Biochemist: A protein surface that mixes greasy side chains with charged ones is awkward to bind: the binder has to cover the first kind without stranding the second away from water. Our target is arginine–tRNA ligase from a Candidatus Bathyarchaeota archaeon, possibly just one domain.

Target sequence: MKESIAERISISAVRYAMLSVEAVKSTNFVWDRALNFEANSAPFINYAYTRGLGILKKLGKLERPTTFDRLNEPVEQNLILSLARFPETFARSAEELNPTLLCLYANQVAQRFHEFYEKSDISHLADEKLKLQRAALVEASSTVLKSVVSLLGFELAERM

Starting minibinder, 64 residues: MKLTPEEQEEGNRLIEKIMRALNNPKAELPTDDELDRFAELAEKSGKKKLKYYAVGSADWFKQL

Structural biologist: All the structures here, and all verdicts on whether binding rises, falls or holds, are computed rather than measured. Each mutant is compared with the parent, the best design so far. The starting binder has no reliable pose, so we cannot say what its residues touch.

Biochemist: What does Leu35Phe/Ala39Gly do in the binder's second helix?

Structural biologist: It is predicted to bind worse, and no trustworthy pose emerges. Glycine tends to loosen helices, which may contribute.

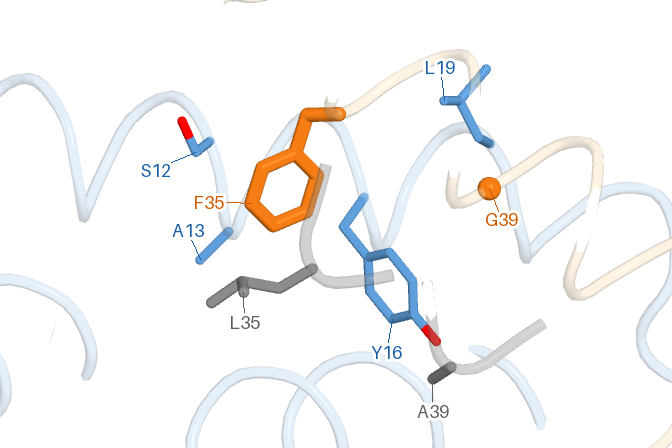
Leu35Phe/Ala39Gly near target Ser12 and Tyr16, with the old binder laid onto the new pose; close-ups show old side chains gray, new ones orange and target residues blue. Dashes in these pictures mark polar contacts in a single prediction; some don't hold up in repeat predictions, and the text doesn't count them.

Biochemist: Glu16Phe/Val55Trp puts aromatic rings in the first helix and a loop.

Structural biologist: That ranks lower. Extra hydrophobic bulk does not settle the binder anywhere.

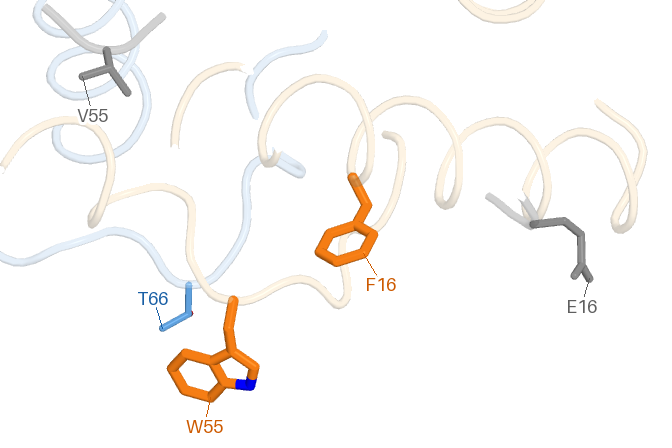
Glu16Phe/Val55Trp near target Thr66, old binder overlaid on the new pose.

Biochemist: And two polar replacements in the first helix, Glu16His/Met19Ser?

Structural biologist: Predicted affinity decreases, with the placement still uncertain. Losing methionine's nonpolar surface could matter.

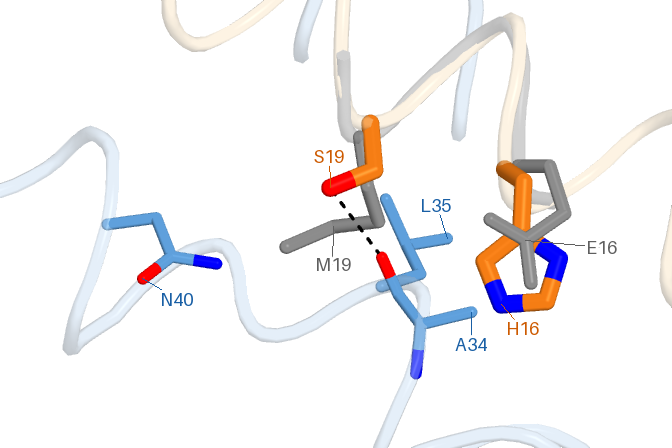
Glu16His/Met19Ser near target Ala34, Leu35 and Asn40, old binder overlaid.

Biochemist: Leu22Met/Val55Ile keeps both positions hydrophobic, one helical and one in a loop.

Structural biologist: The modelled interaction gets weaker, and there are no dependable contacts to explain why.

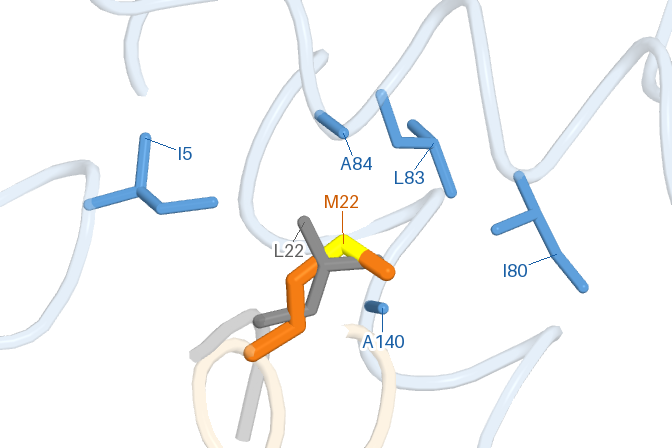
Leu22Met near target Ile80, Leu83, Ala84 and Ala140.

Biochemist: How about Lys51Arg/Leu64Phe, in a loop and at the C-terminus?

Structural biologist: It ranks about the same. The edits preserve charge and hydrophobic character, the pose stays unresolved, and we keep the parent.

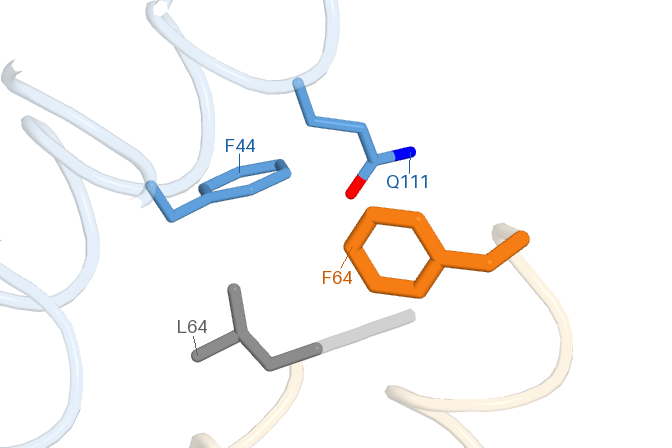
Leu64Phe near target Phe44 and Gln111, old binder overlaid.

Biochemist: Ile18Leu/Asn23Arg/Phe38Leu/Leu50His spans two helices and a loop.

Structural biologist: Together they are predicted to impair binding. With no firm pose, the loss cannot be traced to one edit.

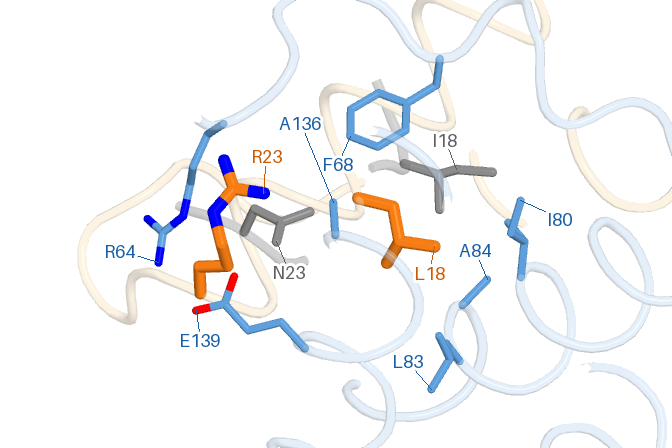
Ile18Leu and Asn23Arg near target Arg64, Phe68, Ile80 and Glu139.

Biochemist: Glu16Trp/Leu50Glu removes an acid from the first helix and adds one to a loop.

Structural biologist: It ranks lower, again without a settled pose. Phenylalanine, histidine and tryptophan at 16 have all appeared in lower-ranked mutants, though never alone.

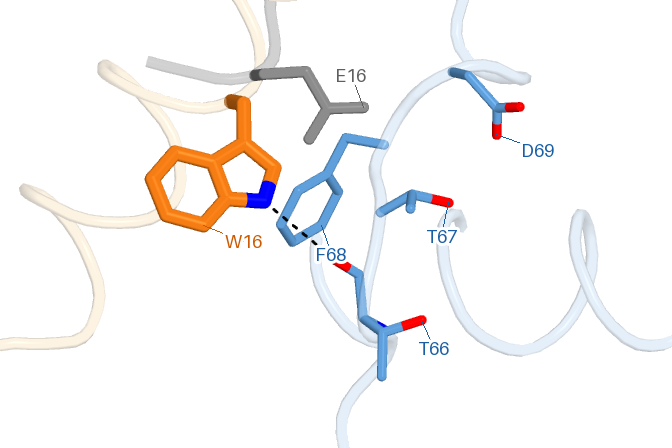
Glu16Trp near target Thr66, Thr67, Phe68 and Asp69.

Biochemist: What about Ile18Leu/Leu22Lys, a turn apart on the first helix?

Structural biologist: Predicted affinity falls. Lysine interrupts a hydrophobic stripe, a possible cost, but the docking is too uncertain to tell.

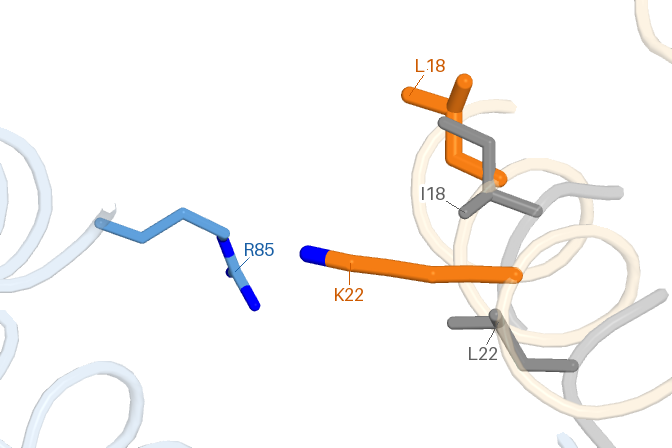
Ile18Leu/Leu22Lys near target Arg85, old binder overlaid.

Biochemist: Phe38Leu/Trp60Thr strips rings from the second and third helices.

Structural biologist: Predicted binding is essentially unchanged, so the parent stays. Neither design has a defined interface, so this says little about those rings.

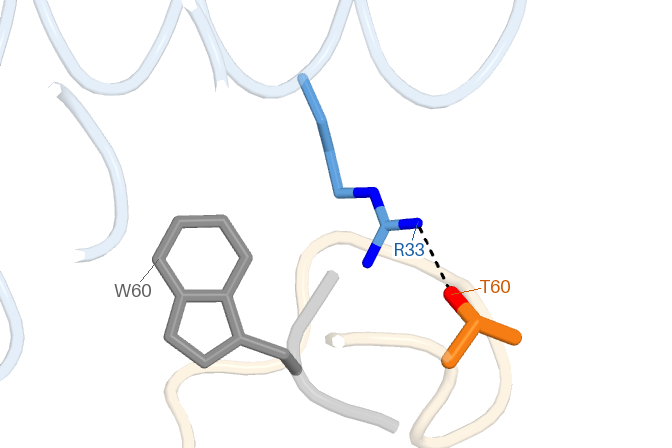
Trp60Thr near target Arg33, old binder overlaid.

Biochemist: And Phe38Asn/Leu50Phe, with a polar residue in the helix and a ring in the loop?

Structural biologist: The modelled interaction weakens, and no reliable contacts reveal the cause.

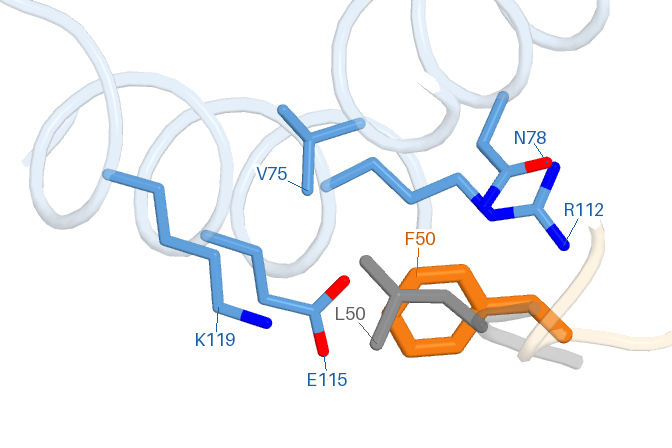
Leu50Phe near target Val75, Asn78 and Arg112.

Biochemist: Leu22Phe/Leu35Asn/Asp36Glu/Ala39Phe mostly reworks the second helix.

Structural biologist: It is predicted to bind worse and remains unplaced. Asparagine is a poor helix former, but it is only one suspect.

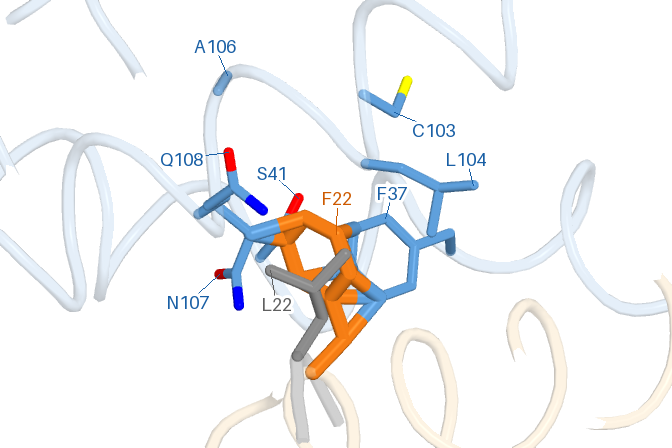
Leu22Phe near target Phe37, Leu104 and Gln108, old binder overlaid.

Biochemist: In that same helix, Asp32Glu/Leu35Val lengthens an acid and shortens a hydrophobe.

Structural biologist: This ranks far higher and becomes the parent. Now there is a credible pose: binder Val35 rests against target Ala84 and Arg85, while Glu32 lies against target Glu88. Compact valine may let the helices approach more closely than leucine, phenylalanine or asparagine would. The neighbouring glutamates should repel, so that contact hardly explains the gain, but neither edit is tested alone.

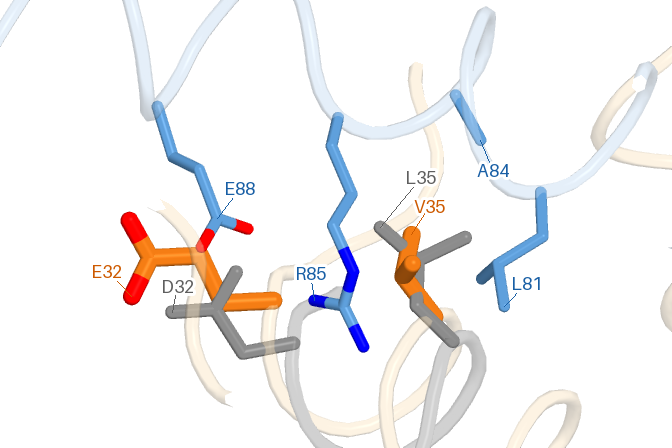
Asp32Glu/Leu35Val with target Leu81, Ala84, Arg85 and Glu88.

Biochemist: What are the old residues doing in Arg20Leu/Asn23Leu, and how does it fare?

Structural biologist: Both are in the binder's first helix. Arg20 hydrogen-bonds to the backbone of target Thr66 and leans on Phe68; Asn23 touches Ala136. Replacing them is predicted to improve binding, and both edits carry forward.

Leu20 keeps only the Phe68 contact. Leu23 nestles against target Arg64, Glu139 and Ala140, and its backbone hydrogen-bonds to Arg64. Elsewhere, binder Asn12 reaches Asp69, Met19 leaves Leu71, and Glu16 loses its Thr67 contact and its hydrogen bond to the Phe68 backbone. Long charged side chains have nonpolar stems, and covering those plausibly helps offset the lost hydrogen bonds.

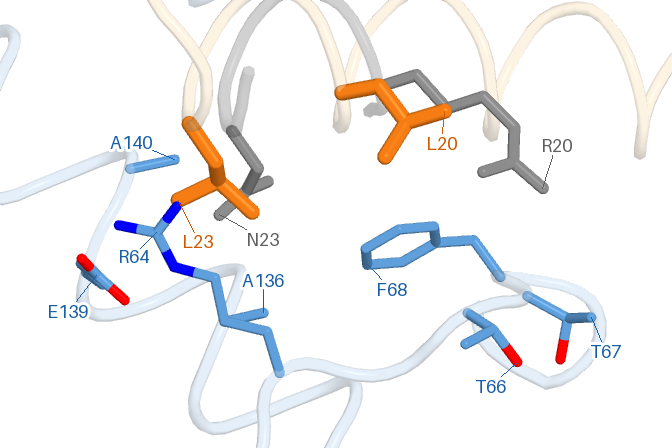
Arg20Leu/Asn23Leu with target Arg64, Thr66, Phe68, Glu139 and Ala140.

Biochemist: And Pro30Leu/Phe38Leu?

Structural biologist: Binder Pro30, in a loop, has no lasting target contact, whereas Phe38 lies across target Gln77, Ile80 and Leu81. The modelled interaction gets much weaker, and the edits are dropped.

The pose shifts, Leu30 finds no steady partner, and Leu38 retains only Leu81. Leucine may cover this patch less well than a ring, a cost that could go unseen in the earlier designs without a pose. Removing proline could also loosen the loop.

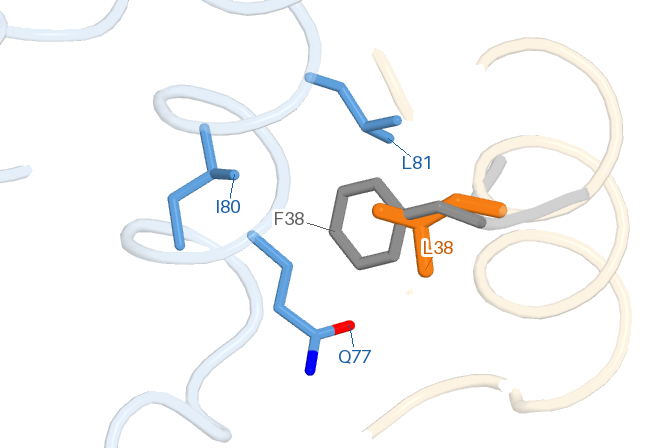
Phe38Leu with target Gln77, Ile80 and Leu81.

Biochemist: How about Glu16Val/Phe38Tyr/Ala39Gln/Leu50Ile?

Structural biologist: In the parent, Glu16 touches target Phe68, Phe38 covers the patch just described, and Ala39 meets Leu81. Loop residue Leu50 contacts Asn78, also through a backbone hydrogen bond. Predicted affinity increases, making this the new parent.

Val16 stays on Phe68, and Tyr38 holds Ile80 and Leu81 but releases Gln77. Gln39 keeps Leu81 and adds a hydrogen bond to Arg85, while Ile50 moves from Asn78 to Pro74 and Gln77. Binder Ile15 gains Phe68 and Ile80, and Val55 gains Leu104; Asn12, Ile18 and Leu20 lose Asp69, Ile80 and Phe68, respectively. A nonpolar neighbour for Phe68, a retained ring and a partner for arginine could all help, but the credit cannot be divided.

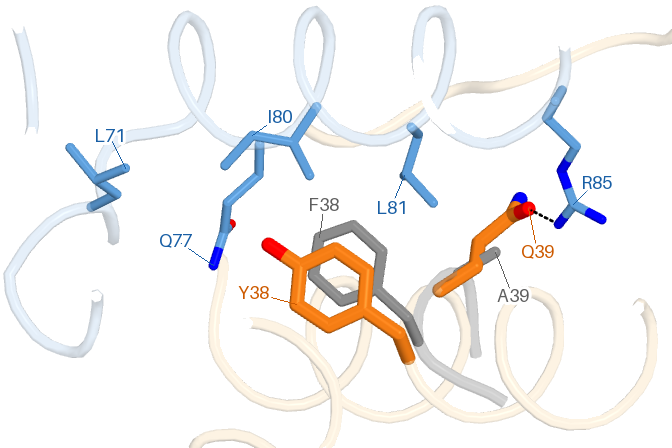
Phe38Tyr and Ala39Gln with target Gln77, Ile80, Leu81 and Arg85.

Biochemist: What happens with Asn24Asp/Lys47Asn, both in binder loops?

Structural biologist: Asn24 only grazes target Arg64, and Lys47 has no consistent contact. The mutant ranks about level, so the parent is retained. Asp24 brushes target Ser12, Arg15 and Arg64; Asn47 touches Pro74 and hydrogen-bonds to Gln77 and Asn78. Such bonds may merely replace ones to water.

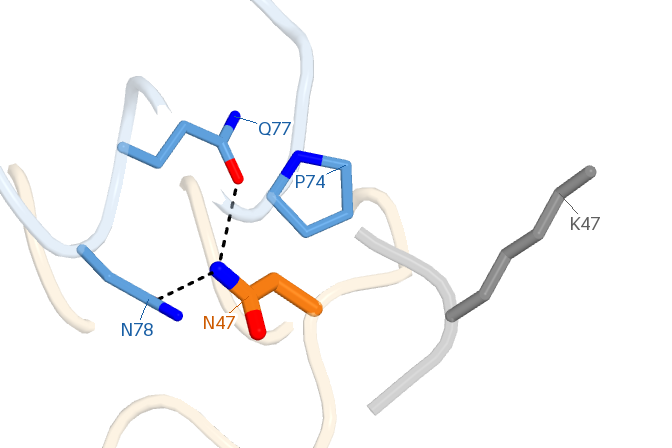
Lys47Asn with target Pro74, Gln77 and Asn78, old binder overlaid.

Biochemist: Which design comes out best overall?

Structural biologist: The one carrying Glu16Val/Arg20Leu/Asn23Leu/Asp32Glu/Leu35Val/Phe38Tyr/Ala39Gln/Leu50Ile. It ranks far above the start, with a confidently predicted interface.

Final sequence: MKLTPEEQEEGNRLIVKIMLALLNPKAELPTEDEVDRYQELAEKSGKKKIKYYAVGSADWFKQL

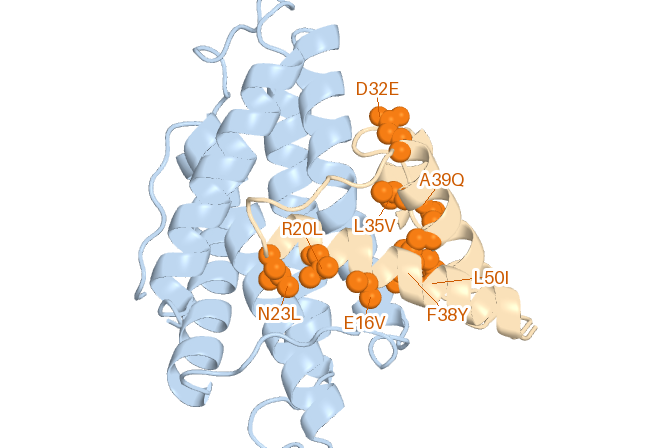
The final complex, with the target pale blue, the binder pale orange and side chains that differ from the start as orange spheres.

Biochemist: So what does this target want from a binder?

Structural biologist: The predictions favor a broad hydrophobic face. On the binder's first helix, Ile15, Val16, Met19 and Leu23 surround target Phe68, while Ile18 meets Ala84 and Leu22 meets Leu83 and Ala140. The second helix suits a compact hydrophobe at 35, against Ala84 and Arg85, and an aromatic ring at 38, over Ile80 and Leu81. Farther along, binder Ile50 covers Pro74 and Gln77, and Val55 and Trp60 cover Leu104.

Polar partners gather at target Arg85, which forms a salt bridge with binder Asp36 and a hydrogen bond with Gln39. The binder's backbone at 23, 25 and 51 engages target Arg64, Arg15 and Arg112, respectively.

The predictions argue against rings at 16, lysine at 22, and shrinking 38 while removing Pro30, and extra loop hydrogen bonds bring no clear gain. Since every edit comes with others, these preferences remain inferences from combinations.